A binder at this site on 6,7-dimethyl-8-ribityllumazine synthase from Actinomycetota faced a surface crowded with arginines. Their flexible, charged side chains lay across loops and helices, and any contact with them had to compete with water.

Target sequence: MRGPGHAPGQLSVPDGYGTLTGSSDGARRSVAVVVSRFNGEVTNKLLESALEELELAGVARDAVTVVQVPGAFELPLGAMALAKTRRYACIVALGCVIRGETPHFDYVAGEAASGLQLAALETGVPVSFGVLTLESADQADERVAKGAEAVRTALEMADLFSQLRASANA

Starting design, an 80-residue helical minibinder: MTVKERFRERFREFMKKEFPDLSDEEIDEVFEAVSDEQFKDAYDAFEDVGDEEFNEAAKDAFNNLYDEIEASAKKVRAAR

Structure prediction before any mutation:
Amino acid sequence: MRGPGHAPGQLSVPDGYGTLTGSSDGARRSVAVVVSRFNGEVTNKLLESALEELELAGVARDAVTVVQVPGAFELPLGAMALAKTRRYACIVALGCVIRGETPHFDYVAGEAASGLQLAALETGVPVSFGVLTLESADQADERVAKGAEAVRTALEMADLFSQLRASANA
Amino acid sequence: MTVKERFRERFREFMKKEFPDLSDEEIDEVFEAVSDEQFKDAYDAFEDVGDEEFNEAAKDAFNNLYDEIEASAKKVRAAR
Repeated sequence: MRGPGHAPGQLSVPDGYGTLTGSSDGARRSVAVVVSRFNGEVTNKLLESALEELELAGVARDAVTVVQVPGAFELPLGAMALAKTRRYACIVALGCVIRGETPHFDYVAGEAASGLQLAALETGVPVSFGVLTLESADQADERVAKGAEAVRTALEMADLFSQLRASANA
Repeated sequence: MTVKERFRERFREFMKKEFPDLSDEEIDEVFEAVSDEQFKDAYDAFEDVGDEEFNEAAKDAFNNLYDEIEASAKKVRAAR
């Protein structure tokens, strides 16, 4: 039983198994958005996409903190500091690196990703990865939905962890 | 006043608003059931923070843990 019976991006769990599913509902959630200024033409579009999604998810405007950092290298430090405050249900990291001719592009993107993962694993606070790696700035418009996707991912993980902690207390 | 005691004061206000049927004793019991496990890292982060900033941080923390607090509150009431 394989093939077209499954919609893209969905799982089918047979009857008889317990499942736990997080929602992207933002009610009562506080969220920090850490965004790099470098490549600001792109990161502004990512931020707009993320802020719109937060509003649609029901996160109150006064429950959102936007923190600006110089570049993608500073995203992990910002995310770690925000996670350690314990004020936020999740952190959304937004950035943009544009491939140049040197191989250092991959190291910059990789170090940002590794550092953001460390912030999440070290603190247990979800940190979503909304960092675009582009060949050129003109690709940004087709990729800005990454901002909204990063918000949905962060909120879903926050809700999943809240359910896990609540069931342990029950 | 310690950071934990400051959190307890804000927690009582939160609980009176969100769970008005709980007594002060029950609220304190819920606080102890949740506080050390969930707030430990926050205690260090907010040492020497002024009242206004602390109040906002505490409110955010309680709302983020609403499901855990609600579960603990139900458990405390059921034990009566």

All structures and effects on binding described here were computed, and only experiments could confirm them. Each round altered the incumbent, the best design up to that point, and its changes were kept only if they improved on it.

Round 1 made Q38Y+F46Q+E56Q. The binder's Phe46 had rested on target Thr85, while its Gln38 and Glu56 grazed target Arg165 and Arg87, respectively. Predicted stability was essentially unchanged. Tyr38 settled against Arg165, Gln46 kept little contact with Thr85, and binder Ala45 now leaned on that threonine, so gains and losses may have cancelled.

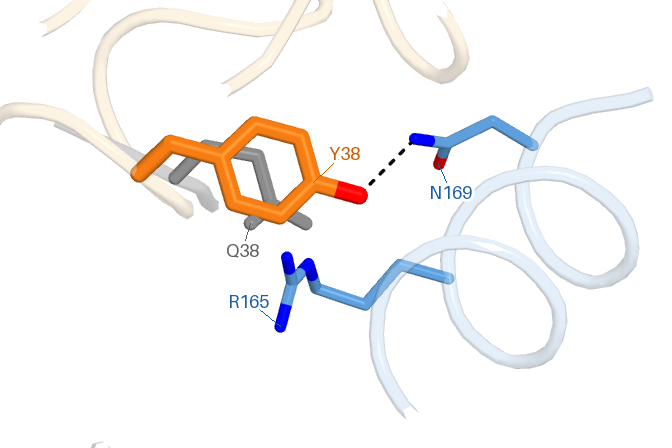
Q38Y beside target Arg165 and Asn169, with the old side chain in gray, the new one in orange and target residues in blue. Throughout, dashed lines are the polar contacts of just the one model drawn; only those that persist from model to model count as bonds in the text.

Round 2 tried N64D+Y66F. Asn64 had hydrogen-bonded to target Arg29, Ser30 and Arg87, largely through backbone atoms, and touched Ala89; Tyr66 lay against target Arg28. The pair was predicted to destabilize the complex. No reliable binding geometry emerged, but aspartate lacks asparagine's side-chain hydrogen-bond donor, which may have disrupted that network.

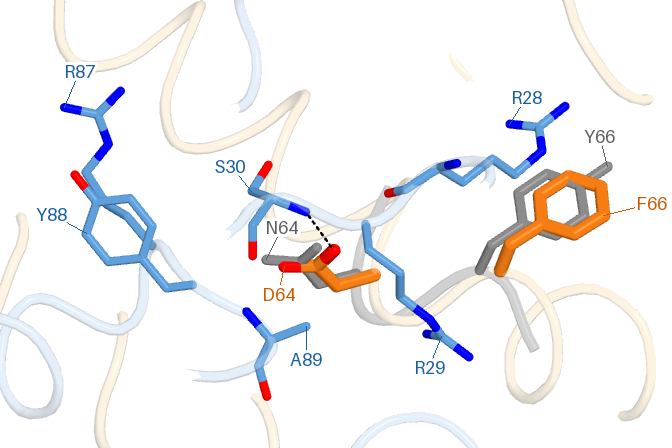
N64D+Y66F with target Arg28, Arg29, Ser30, Arg87 and Ala89.

In round 3, A58F+D60N replaced an alanine with no lasting target contact and an aspartate that lay against target Ser30 and formed a salt bridge with Arg87. The computed complex was less stable, and the binder could not be placed with confidence. Loss of the charge was a plausible cause, though the added ring could also have contributed.

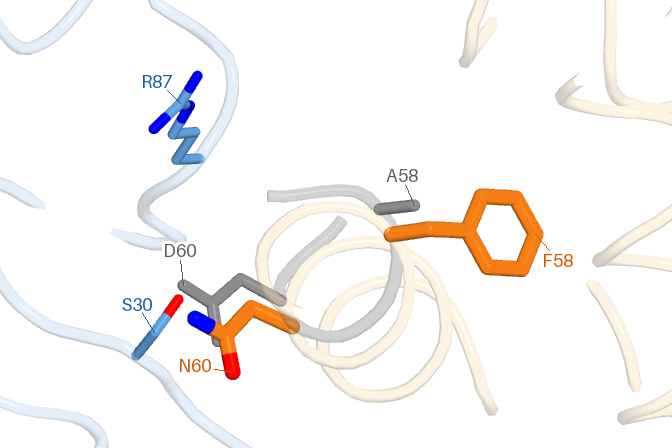
A58F+D60N with target Ser30 and Arg87.

Round 4 combined N64W+D67Q. Asn64 had linked the target's loops, and Asp67 had hydrogen-bonded to target Ser162 while sitting near the like charge of Asp159. Strong destabilization was predicted. The binding geometry was too uncertain to assign contacts; tryptophan probably could not fit where a small amide had made its hydrogen bonds.

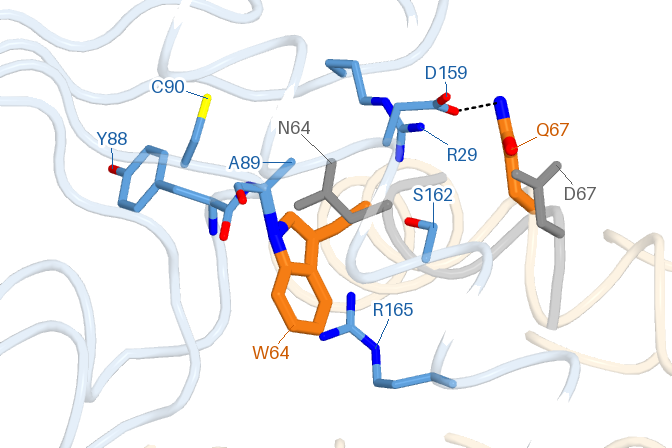
N64W+D67Q with target Arg29, Ala89, Asp159 and Ser162.

Round 5 introduced F39I+A45L in the binder's second helix. Phe39 had no persistent target partner, and Ala45 only brushed target Thr85. Together the changes were predicted to stabilize the complex greatly, and this design became the incumbent. Leu45 packed against target Lys84 and Thr85, while Ile39 just reached Arg86. Leucine plausibly covered nonpolar surface beyond alanine's reach, although neither change was tested alone.

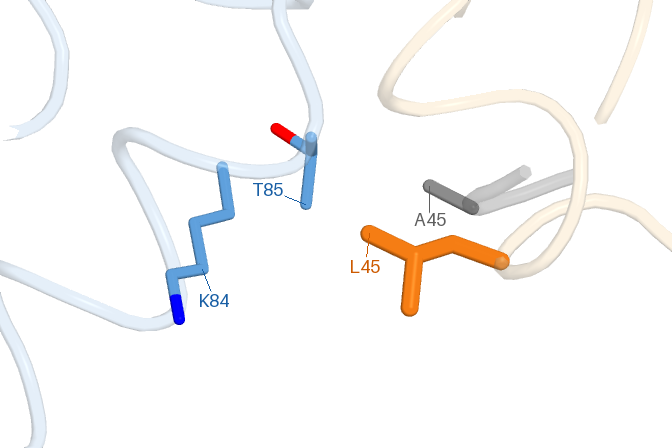
A45L with target Lys84 and Thr85.

Round 6 made A57T, at a third-helix alanine resting on target Arg87. This was predicted to destabilize the complex severely. Thr57 still touched Arg87, and binder Gln38 gained a hydrogen bond to target Arg165, so the contacts did not explain the loss. A beta-branched side chain may have suited this helical position poorly.

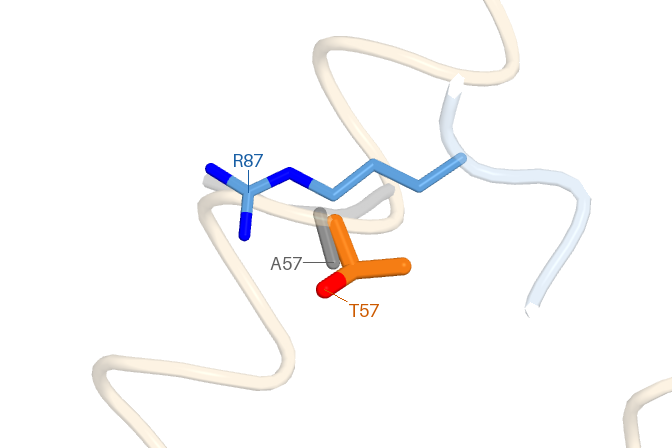
A57T with target Arg87.

Round 7 brought E25D+F46Y+A61I. Glu25 had no regular target contact, Phe46 by now only skimmed target Thr85, and Ala61 lightly touched target Arg86 and Arg87. The set was predicted to stabilize the complex and was carried forward. Tyr46 hydrogen-bonded to the Thr85 backbone and Ile61 lay against both arginines, while Asp25 stayed uninvolved and binder Asn64 lost its bond to target Arg29. Both the new hydroxyl and the fuller packing could have helped.

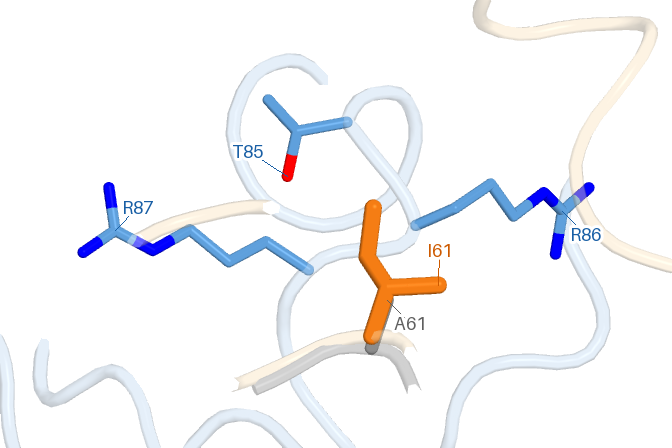
A61I with target Thr85, Arg86 and Arg87.

Round 8 tested A42T+A57I+Y66F. On the target, Ala42 had contacted Thr85 and Arg86, Ala57 had met Arg87, and Tyr66 had met Arg28. Modelling indicated a destabilized complex. The replacements kept those partners except Thr85, but binder Leu45 and Ile61 lost their packing on target Lys84 and Arg86, respectively. Larger, branched residues at the alanine positions may have nudged their neighbours away.

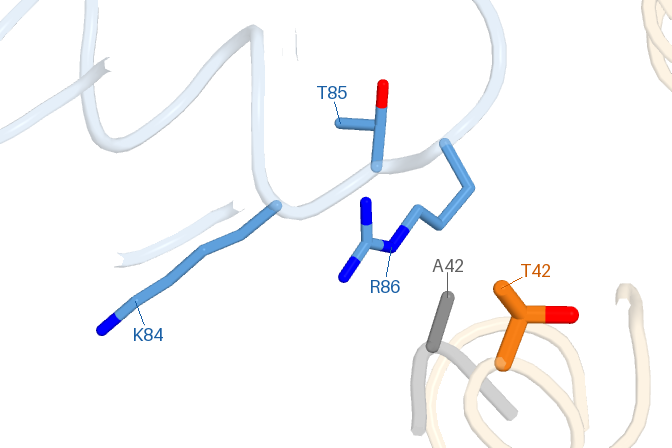
A42T with target Lys84, Thr85 and Arg86.

In round 9, E18L replaced the first-helix glutamate that formed a salt bridge with target Arg28. The change was predicted to destabilize the complex. Leu18 found no steady partner, and binder Asn63 and Asn64 lost hydrogen bonds to target Arg28 and Ser30, although binder Asp60 gained one to Ser30. The glutamate had probably helped hold Arg28 in position for other contacts.

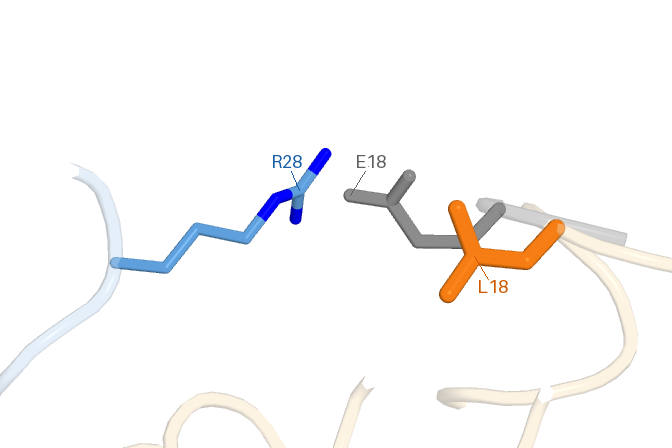
E18L with target Arg28.

Round 10 applied D60Y+I61Y+A71V. Asp60 had paired with target Arg87, Ile61 had lain on target Arg86 and Arg87, and Ala71 on target Ala166. A large loss of stability was predicted. Tyr60 reached target Ser30, Ala63 and the Asp62 backbone but offered no salt bridge, and Tyr61 merely grazed Arg86. Val71 extended to target Asn169 and Ala170, apparently too little to offset the contacts lost at Arg87.

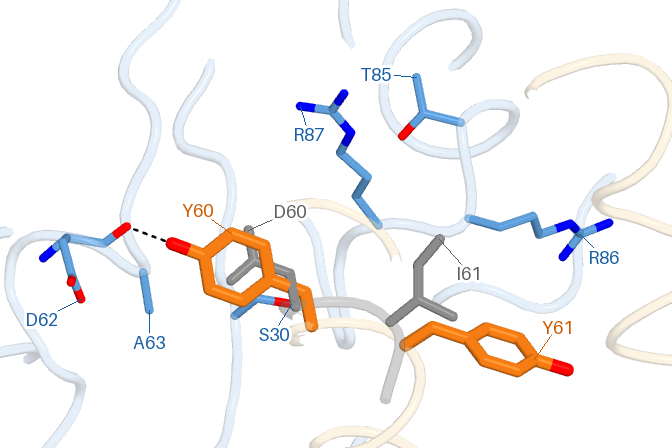
D60Y+I61Y with target Ser30, Asp62, Ala63, Arg86 and Arg87.

Round 11 reversed a charge with E68R, where the incumbent's glutamate formed a salt bridge with target Arg165. The complex was predicted to be about as stable as before. Arg68 lay along target Arg165 and Asn169, and binder Leu65 also met Arg165. The added packing may have made up for the ion pair.

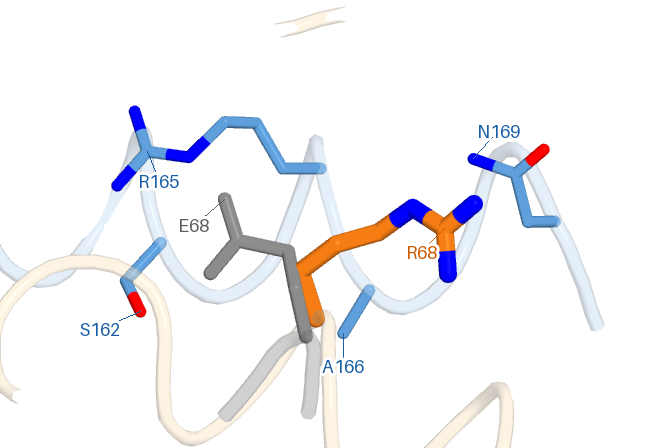
E68R with target Ser162, Arg165, Ala166 and Asn169.

Round 12 comprised Q38G+Y46F+N63S. Gln38 had rested on target Arg165, Tyr46 had bonded to the target's Thr85 backbone, and Asn63 had packed against and hydrogen-bonded to target Arg28. These changes were predicted to destabilize the complex sharply. Gly38 and Phe46 scarcely touched the target, Ser63 bonded to the Arg28 backbone, and binder Glu18 lost its salt bridge. Several losses probably added up, perhaps with glycine loosening the helix.

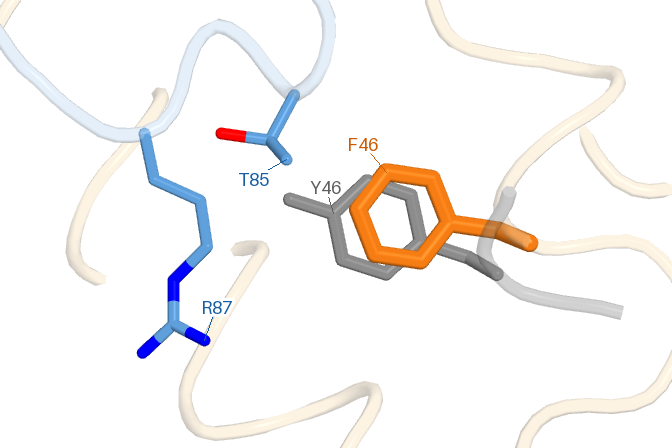
Y46F with target Thr85 and Arg87.

Round 13 made Y46F alone, at the tyrosine bonded to the backbone of target Thr85. The prediction was again destabilization, though less than in round 12. Phe46 made only glancing contact with Thr85. Because the two residues differ by just a hydroxyl, the result suggested that the hydrogen bond itself mattered.

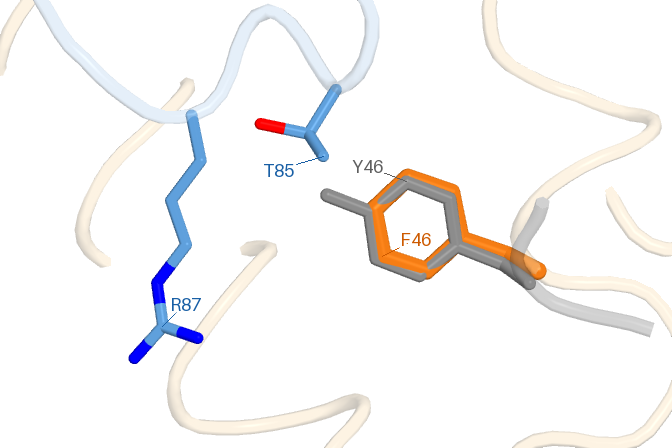
Y46F beside target Thr85 and Arg87.

Round 14 paired Q38L+D60N. Gln38 had touched target Arg165, and Asp60 had engaged target Ser30 and Arg87. The modelled complex lost stability. Leu38 retained the Arg165 contact, whereas Asn60 kept only Ser30, and binder Asp67 lost its bond to target Ser162. As in round 3, the missing charge was the likely cause, though it was not isolated.

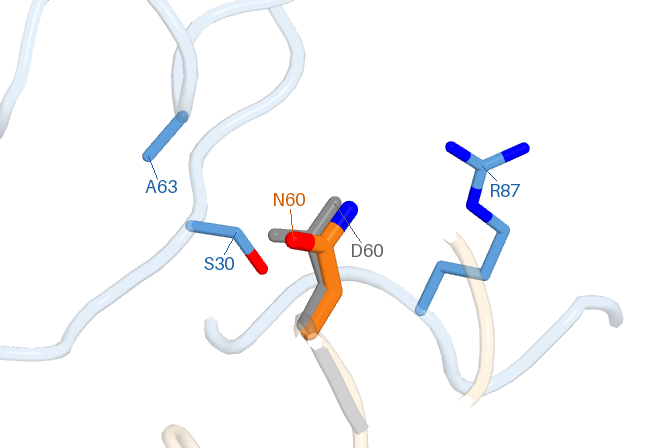
D60N with target Ser30, Ala63 and Arg87.

In round 15, D60E lengthened the acid that met target Ser30 and Arg87. This was predicted to destabilize the complex. Glu60 kept both contacts, including the salt bridge, but binder Asn64 lost a hydrogen bond to Ser30. Charge alone therefore seemed insufficient, and the extra methylene may have disturbed the neighbouring network.

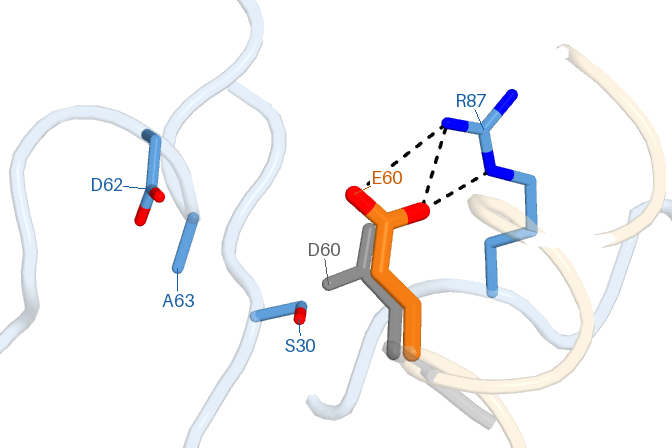
D60E with target Ser30, Asp62, Ala63 and Arg87.

Round 16 made S35I, at a second-helix serine with no consistent target contact. The change was predicted to stabilize the complex, giving a new incumbent. Ile35 had no steady partner either. Elsewhere, binder Ile39 packed against target Arg86, binder Lys59 paired with target Asp62, and binder Asn64 gained a backbone bond to target Arg28, while binder Ile61 released target Arg86 and binder Asp67 lost its bond to target Ser162. The effect was presumably indirect, perhaps through the binder's own helix packing.

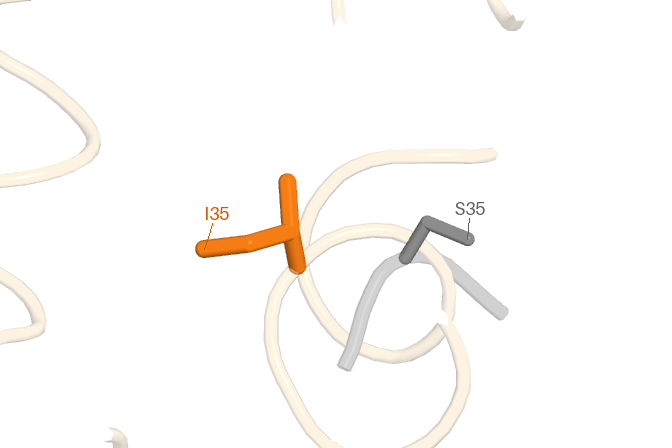
S35I, with no target residue near enough to be drawn.

Round 17 added acids with A42E+K75D. Ala42 had sat against target Thr85 and Arg86, and Lys75 against target Ala170. The complex was predicted to be far less stable. Glu42 touched Arg86 without forming a salt bridge, and Asp75 hardly reached the target. Binder Asp41 lost its bridge to Arg86, binder Leu45 left Thr85, and the bond between binder Asn64 and target Arg28 disappeared. Crowding at position 42 was a plausible but unisolated cause.

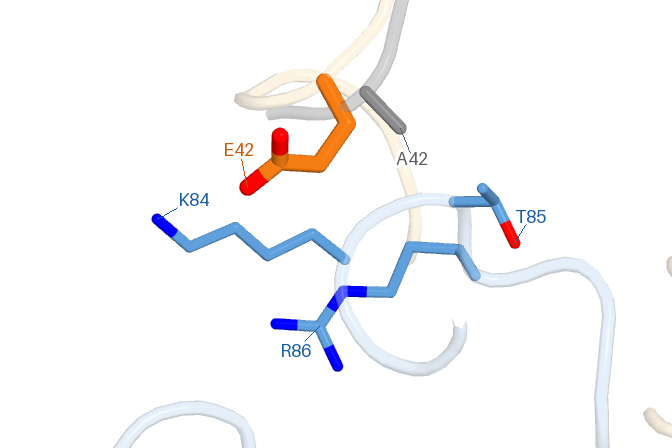
A42E with target Lys84, Thr85 and Arg86.

Round 18 tried E56K+Y66F. Glu56 had brushed target Arg87, and Tyr66 had lain on target Arg28. Predicted stability held roughly level, and the incumbent stayed. Lys56 sat near the like charge of Arg87, perhaps tolerated because it was peripheral. Phe66 preserved the Arg28 contact, suggesting that a ring sufficed there.

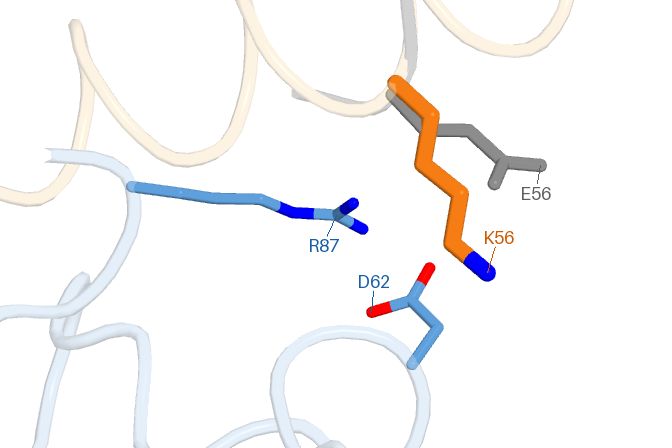
E56K with target Asp62 and Arg87.

The best design overall came from round 16 and carried E25D+S35I+F39I+A45L+F46Y+A61I. Its interface was modelled with confidence, and its complex was predicted to be far more stable than that of the starting design.

Final sequence: MTVKERFRERFREFMKKEFPDLSDDEIDEVFEAVIDEQIKDAYDLYEDVGDEEFNEAAKDIFNNLYDEIEASAKKVRAAR

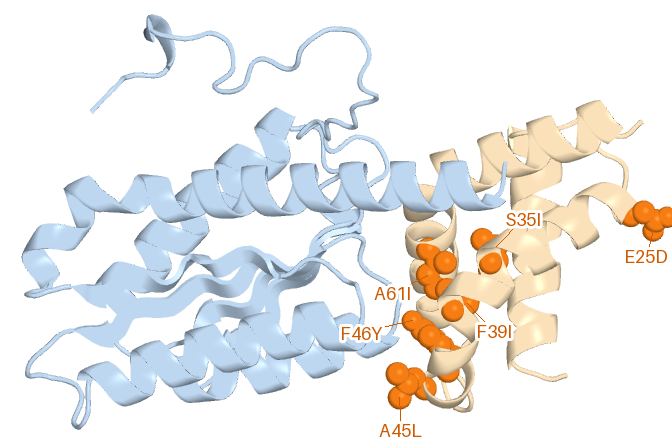
The whole final complex, with the target in pale blue, the binder in pale orange and side chains that differ from the start as orange spheres.

The predictions favored precisely placed polar groups against the target's arginine-bearing loops. Binder Glu18 paired with target Arg28, supported by binder Asn63 and an aromatic ring at 66. Binder Asp41 paired with target Arg86, and binder Asp60 with target Arg87, where both charge and short length appeared to count. A small amide at binder position 64 linked the loops, although it was only ever replaced alongside another change.

Around those anchors, the favored binder had aliphatic side chains at 39, 45 and 61, all introduced in combinations. Single changes supported a tyrosine at 46, which reached the target's Thr85 backbone, and an isoleucine at 35, outside the interface. Binder positions 56 and 68 appeared tolerant even of charge reversal. The predictions argued against enlarging binder Ala57 and probably Ala42, replacing Glu18 or Asn64, and neutralizing or lengthening Asp60. They gave no support to adding acids simply because the target surface was positive.